The starting design is a 69-residue minibinder that rests its second and third helices against strands and loops of the ribosome maturation factor RimM from Gemmatimonadota.

Target: MTLPDCAAVGRIRRPHGVRGELLLEALTDEPGAIFAPGRRVFQGTPDGALWLDPRTRQPRTLEVKALRPVKDGFLLTLVEIADRTEAEKWNGRCLLVPVEELSEPDDGEVFAHELVGMQLVDADSAAEIGEVVEFYELPQGLLLDFRTPQGRVASLPFVDEFVEDVDREARTIRVRLPDGLLET

Starting binder: RFLLPEEERKEFLKQFDELEKEAKGDKLMSEFVKAVKEAFKKSGGDSDKEKKYRRHFHALYFLFKARNR

Predicted starting complex, target first:
């Protein structure tokens, strides 16, 4: 199974009305281009990862029907979501698109979504620490969730104290973990 | 012996409060801790979200220690 490399472009805040409209928080500066009628988008988890159906292990796409601005964001209509009962299941979920459909970053910058899938390695030894599986964006900075080879999920603030560098070409993040972070 | 879920939640909130207090002279840390604490409080007992925010608290604790060596 080949999964697309996706980025979160919107977050559903709550249903609007009884016809399945969704109040969308745009996570892109081009929501009109991304959420154009007829475009297909992927269902994401609330944390911005691609959602996979646990039974089929396939991603889910939905078709954009309409997007219109309102004072608190945008009202999004998806073809597959036609009533409030279905819309209520979408509270907090993200919508994703393949990264190839987004603008390139400026030179020397890395989009937060690019960090997902990168390998964390020890800055000194190059030993594998884990793979970034999610990010959590706060006004103050990013928190990365990563999975160790043993399957444990842990978190790391994406700050200079811990992050030595990011190599986009090698898909690696060199870090200096404090003693005890992975112990519990 | 296990704490009841409500007691565990209250105990964890105390840990947030203590870290926030200790980080008072560090604006970045204080704001980070406050943001994660508020997200935890808003999770309303959703065990999956609370498990995530416990991991985030753990990570912030070690950031605090690294910044205050």
């Amino acid at each position: 199974m080949t999964l697309p490399d996706c980025a979160a472009v919107g977050r559903i805040r709550r249903p609007h009305g009884v016809r399945g409209e969704l109040l969308l928080e745009a996570l892109t500066d081009e929501p009109g281009a991304i959420f154009a009628p007829g475009r297909r988008v992927f269902q994401g988890t609330p944390d911005g990862a691609l959602w996979l159906d646990p039974r089929t292990r396939q991603p889910r796409t939905l078709e954009v029907k309409a997007l219109r601005p309102v004072k608190d964001g945008f009202l999004l209509t998806l073809v597959e979501i036609a009533d409030r009962t279905e819309a209520e299941k979408w509270n907090g979920r993200c919508l994703l698109v393949p990264v190839e459909e987004l603008s390139e970053p400026d030179d020397g910058e890395v989009f937060a979504h690019e960090l997902v899938g990168m390998q964390l390695v020890d800055a000194d030894s190059a030993a594998e620490i884990g793979e970034v599986v999610e990010f959590y964006e706060l006004p103050q900075g990013l928190l990365l969730d990563f999975r160790t080879p043993q399957g444990r999920v842990a978190s790391l603030p994406f700050v200079d104290e811990f992050v030595e560098d990011v190599d986009r070409e090698a898909r690696t993040i060199r870090v200096r973990l404090p003693d005890g972070l992975l112990e519990t | 012996r296990f704490l009841l879920p409500e007691e565990e939640r209250k105990e964890f909130l105390k840990q947030f409060d203590e870290l926030e207090k200790e980080a008072k002279g560090d604006k970045l840390m204080s704001e980070f801790v406050k943001a994660v604490k508020e997200a935890f409080k808003k999770s309303g007992g959703d065990s999956d979200k609370e498990k995530k925010y416990r991991r985030h608290f753990h990570a912030l604790y070690f950031l605090f220690k690294a910044r205050n060596r």

On helix 2, binder F32 lies against target L138, Q140, G141 and L143. Helix 3 supplies most of the interface, from binder R55 and H56 beside target D145 to binder R67 beside target E161. All structures and outcomes here come from computation, not measurement. Each design modifies the baseline, the best binder so far.

## Design 1

Problem: What does F32→W + A35→L + L63→F do to the starting binder?

Solution: Predicted binding is essentially unchanged, so the baseline stays. Binder W32 reaches target P157 and V159 but leaves L138. Binder L35 trades target L138 for P139, and binder F63 loses target V159 and E161. These gains and losses may cancel.

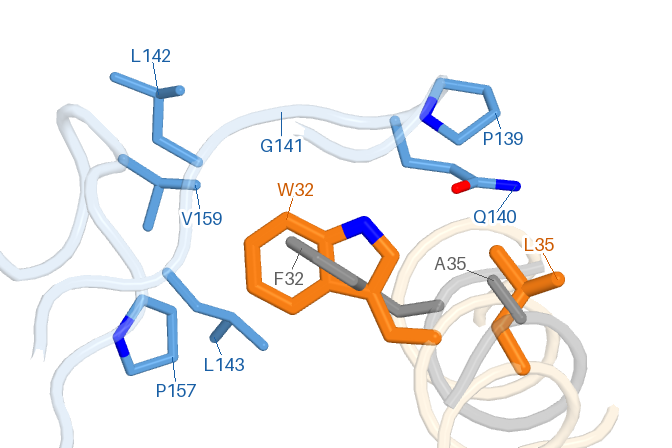
F32→W and A35→L, with old side chains gray, new ones orange, and target residues including P139, P157 and V159 blue. Throughout, dashed lines are the polar contacts of just the one model drawn; the discussion ignores those that don't recur across predictions.

## Design 2

Problem: Does K52→R make a difference?

Solution: Predicted binding is greatly improved, and R52 enters the baseline. On helix 3, the lysine only grazes target Y136 and D145. Arginine lies against target E134 and Y136, forms salt bridges with E134 and D145, and hydrogen-bonds to the F135 backbone. Its broad, flat charged group can engage several partners at once, which probably outweighs the lost salt bridge between binder R55 and target D145.

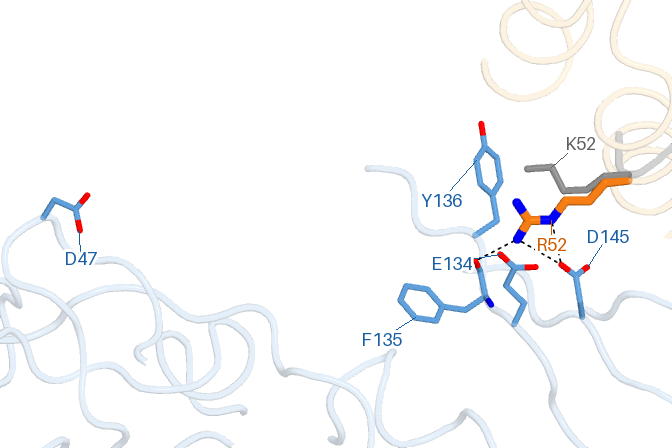
K52→R beside target E134, F135, Y136 and D145.

## Design 3

Problem: How does L28→Q, on helix 2, fare?

Solution: The swap improves predicted binding and is carried forward. Leucine rests against target Q140, whereas glutamine only brushes it, and binder R52 loses contact with target Y136. The contacts do not explain the gain.

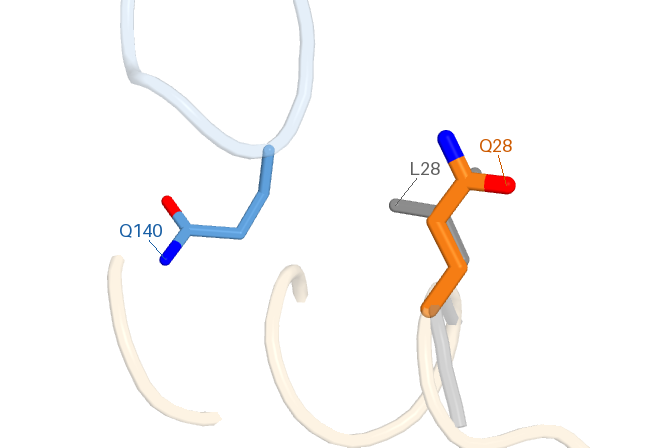
L28→Q near target Q140, with the old binder overlaid on the new pose.

## Design 4

Problem: What follows from A35→S + H56→Y + A59→V?

Solution: Predicted binding is greatly reduced, and the swaps are dropped. Binder S35 gains a hydrogen bond to target Q140, and binder Y56 keeps histidine's bond to target D145. However, binder V59 loses target P157, binder R52 loosens against target E134, and binder H58 leaves target L181. Larger side chains may crowd helix 3, though no single swap can be blamed.

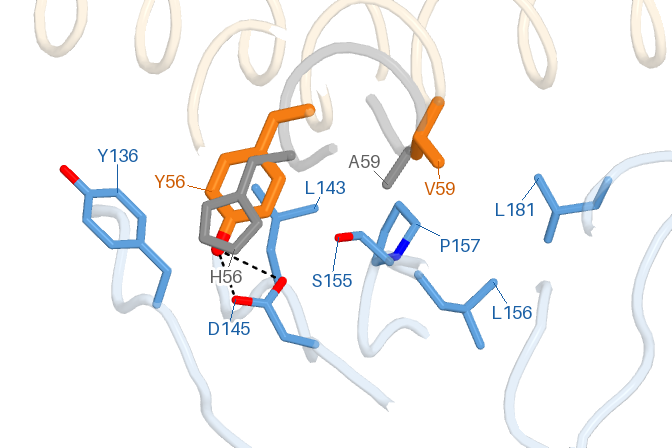
H56→Y and A59→V among target Y136, D145, S155 and P157.

## Design 5

Problem: What happens with F62→L, on helix 3?

Solution: It reduces predicted binding, so F62 stays. Phenylalanine covers target loop residues P178, G180 and L181, while leucine misses G180. Binder H58 also moves its backbone-directed hydrogen bond from target L181 to G180. A flat ring probably covers this loop better than a smaller, branched side chain.

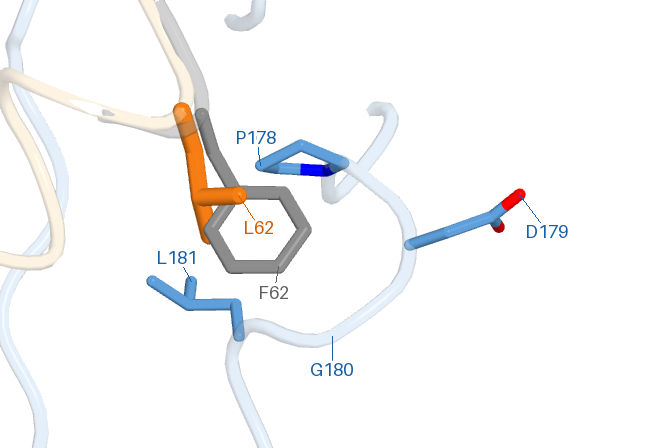
F62→L against target P178, D179, G180 and L181.

## Design 6

Problem: How does Q28→A + F32→Y + A59→T compare with the baseline?

Solution: Predicted binding is greatly reduced, and nothing is kept. The variant cannot be placed reliably, so its contacts are unknown. In the baseline, binder F32 sits by target L138 and L143, and binder A59 meets target S155 and P157. Threonine might be too bulky for the latter spot, but its effect is not isolated.

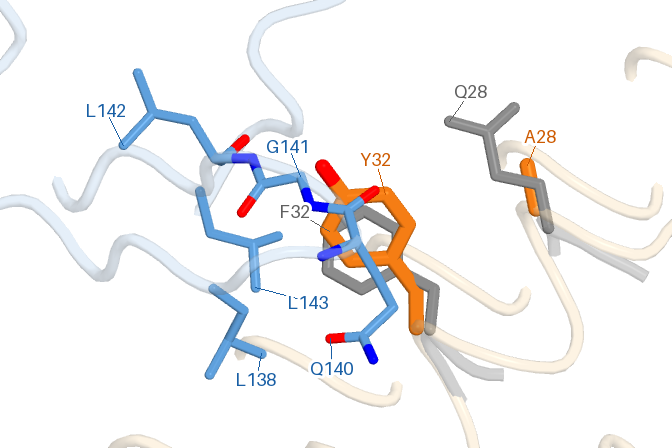
F32→Y and Q28→A near target L138, Q140 and L143, with the variant overlaid on the baseline pose.

## Design 7

Problem: What is the effect of F32→Y + F62→Y + A66→I?

Solution: The baseline holds, because predicted binding is reduced. Both tyrosines keep the phenylalanines' partners, and binder Y32 adds a hydrogen bond to the target L142 backbone. Binder I66 reaches target E161 as well as F162, while binder R52 shifts its packing from target E134 to Y136. Partly burying hydroxyl groups may be costly, but the contacts give no clear cause.

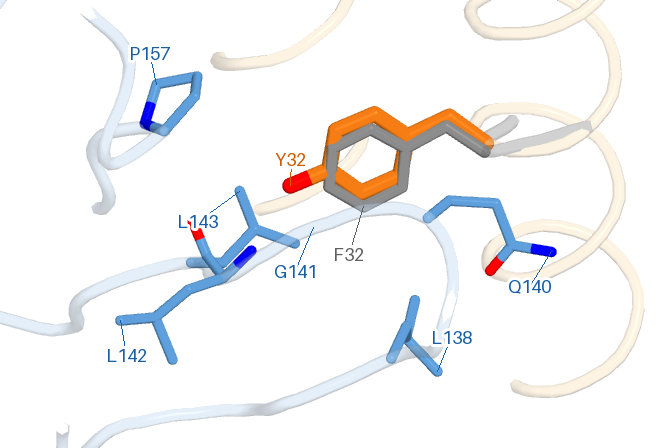
F32→Y beside target L138, Q140, L142 and L143.

## Design 8

Problem: Does L3→I alter the prediction?

Solution: Predicted binding is about the same, and L3 remains. This binder loop position makes no lasting contact with RimM as either residue.

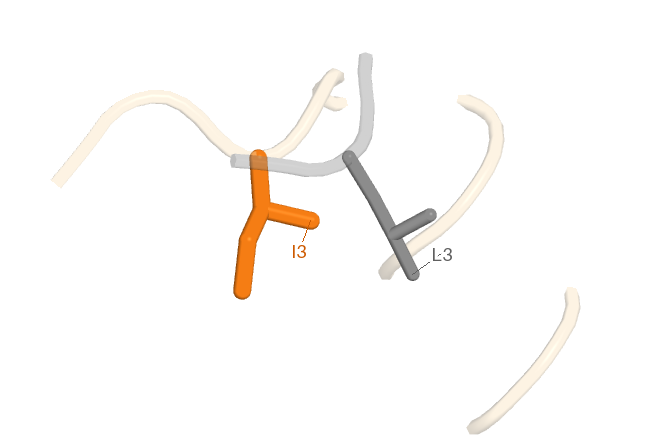
L3→I, with no target residue near enough to draw.

## Design 9

Problem: Where does E31→I + F62→A + L63→W lead?

Solution: The combination greatly reduces predicted binding and is discarded. Binder I31 settles against target Q140, and binder W63 hydrogen-bonds to target E161. Yet binder A62 misses target G180, and binder R55 and A59 lose target A154 and P157, respectively. Removing one ring and adding a larger one next door may unseat helix 3.

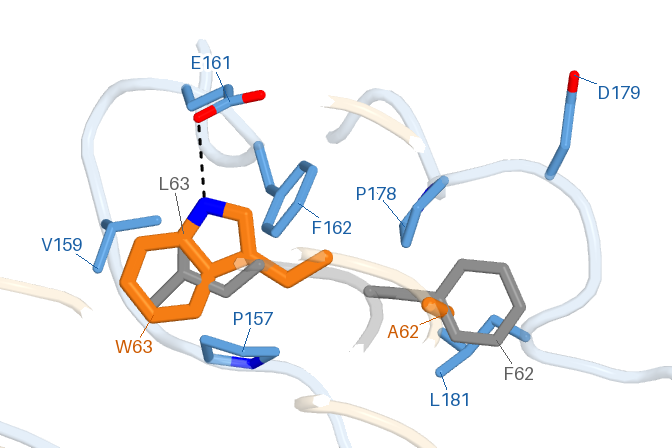
L63→W and F62→A among target P157, E161, F162, P178 and L181.

## Design 10

Problem: What comes of R1→P + K21→E + A66→E?

Solution: Predicted binding is improved, and all three swaps join the baseline. Binder positions 1, in a loop, and 21, on helix 1, have no consistent target partner before or after. Binder E66 keeps alanine's contact with target F162 and adds E161. The longer side chain may help despite the like charges, but the credit cannot be divided.

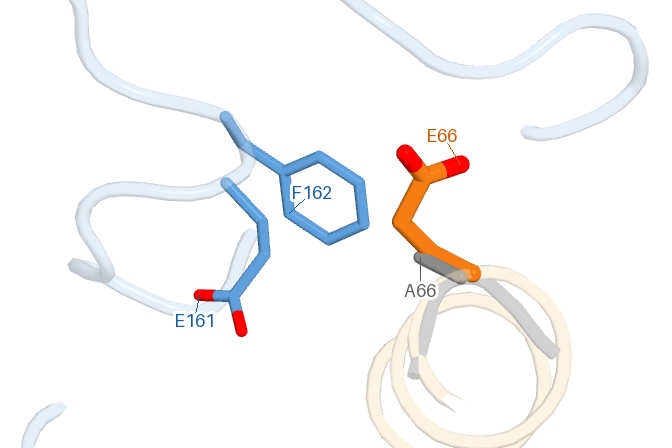
A66→E beside target E161 and F162, with the old binder overlaid on the new pose.

## Design 11

Problem: How does the binder respond to A39→Q + F62→N?

Solution: Predicted binding is greatly reduced, leaving the baseline in place. Binder position 39 exchanges a glancing contact with target Y136 for one with L138. Binder N62 loses target P178 and G180 and only skims L181. The pose shifts, bringing binder D26 near the like-charged target E161 and breaking binder R52's hydrogen bond to target F135. Losing the hydrophobic ring is a likely contributor.

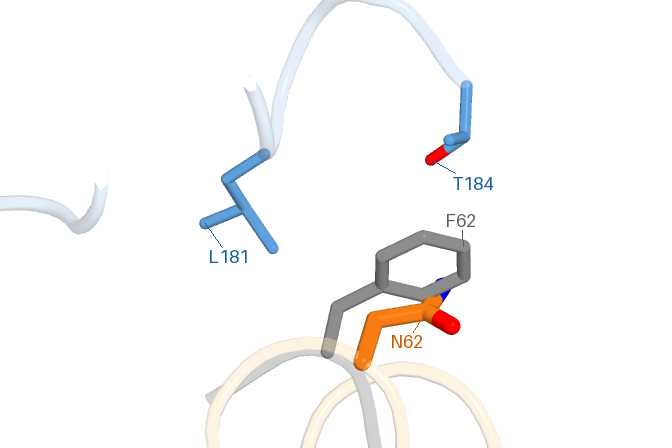
F62→N near target L181 and T184, with the old binder overlaid on the new pose.

## Design 12

Problem: What does F2→P + F32→M do?

Solution: It leaves predicted binding essentially unchanged, and neither swap is adopted. Binder position 2 stays off the interface. Binder M32 keeps target L138 and Q140 but loses G141 and L143. New contacts from binder Q28, E31 and V36 may compensate.

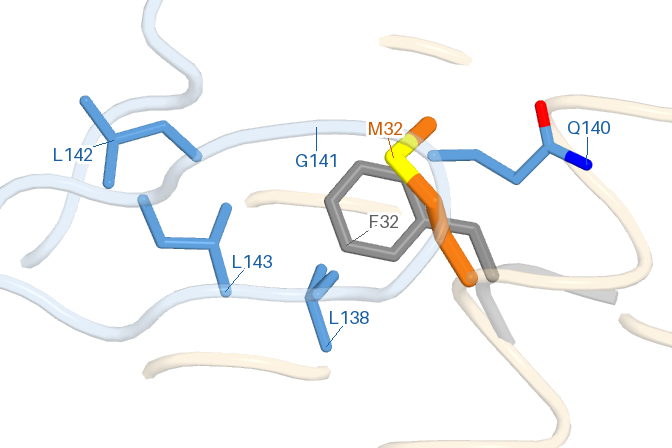
F32→M beside target L138, Q140, G141 and L143.

## Design 13

Problem: What is the result of Q15→K + M29→L?

Solution: Improved predicted binding makes this the new baseline. Neither position, on helices 1 and 2 respectively, engages RimM consistently before or after. Binder F32 gains contact with target L142, so an indirect adjustment is possible, but the cause is unclear.

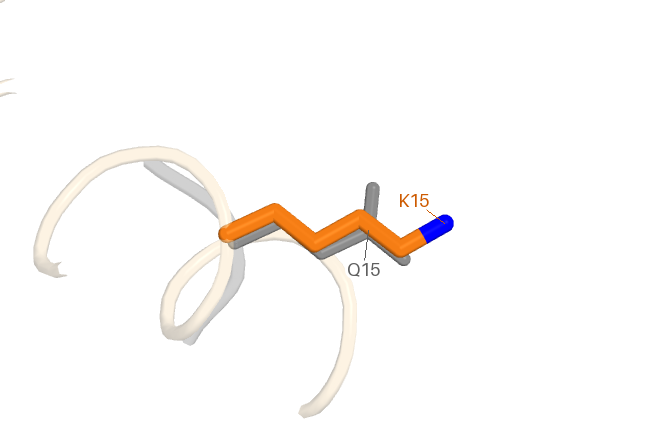
Q15→K, with no target residue near enough to draw.

## Design 14

Problem: How does Y53→F + L60→F, on helix 3, turn out?

Solution: Predicted binding is greatly reduced, and both swaps are dropped. Binder F53 loses tyrosine's contact with target Y136. Binder L60 only grazes the target, but F60 presses against target L138, Q140 and L143. It may compete for space with binder F32, which loses target G141 and L142. Binder Q28 also loses a hydrogen bond to target Q140, although binder R55 regains its salt bridge to target D145.

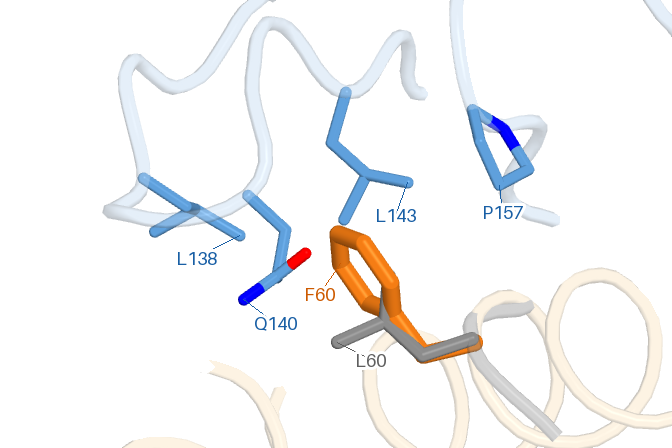
L60→F among target L138, Q140, L143 and P157.

## Design 15

Problem: What changes with R55→Y?

Solution: The swap greatly reduces predicted binding, so R55 stays. On helix 3, arginine lies along target strand residues V153 and A154, while the tyrosine variant has no dependable placement. Arginine's flexibility, or its charge near target D145, may be what matters.

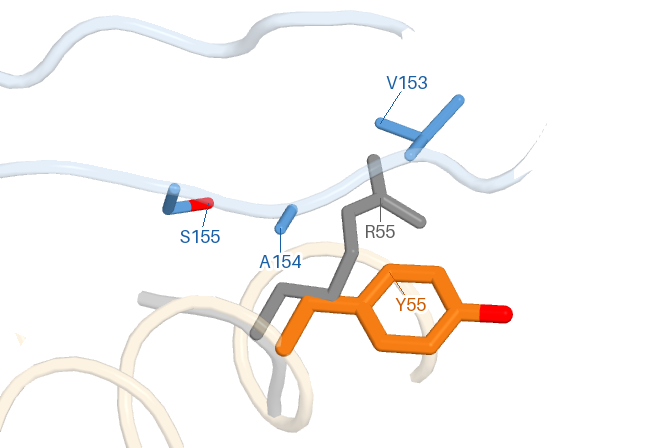
R55→Y beside target V153, A154 and S155.

## What the predictions favor

Design 13 is the best overall, with a confidently modelled interface and greatly improved predicted binding over the start. It carries R1→P + Q15→K + K21→E + L28→Q + M29→L + K52→R + A66→E.

Final binder: PFLLPEEERKEFLKKFDELEEEAKGDKQLSEFVKAVKEAFKKSGGDSDKEKRYRRHFHALYFLFKERNR

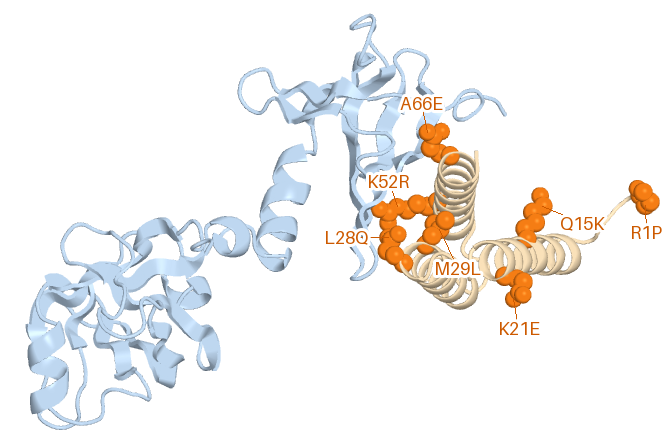
The final complex, with the target pale blue, the binder pale orange, and side chains that differ from the start as orange spheres.

The predictions most clearly favor arginine at binder position 52, bridging target E134 and D145, arginine at 55, and phenylalanine at 62, covering the target loop from P178 to L181. On helix 2, they prefer glutamine to leucine at 28, which in the final model hydrogen-bonds to the target Q140 backbone. Binder position 32 suits a large hydrophobic side chain, with tryptophan and methionine tolerated in combinations.

Along helix 3, binder Y53 and H56 meet target Y136, binder A59 and L63 cover target P157, and binder E66 and R67 meet target E161. The predictions argue against shrinking binder F62 or placing tyrosine at 55. More tentatively, since those swaps come in groups, they disfavor added bulk at binder positions 56, 59 and 60.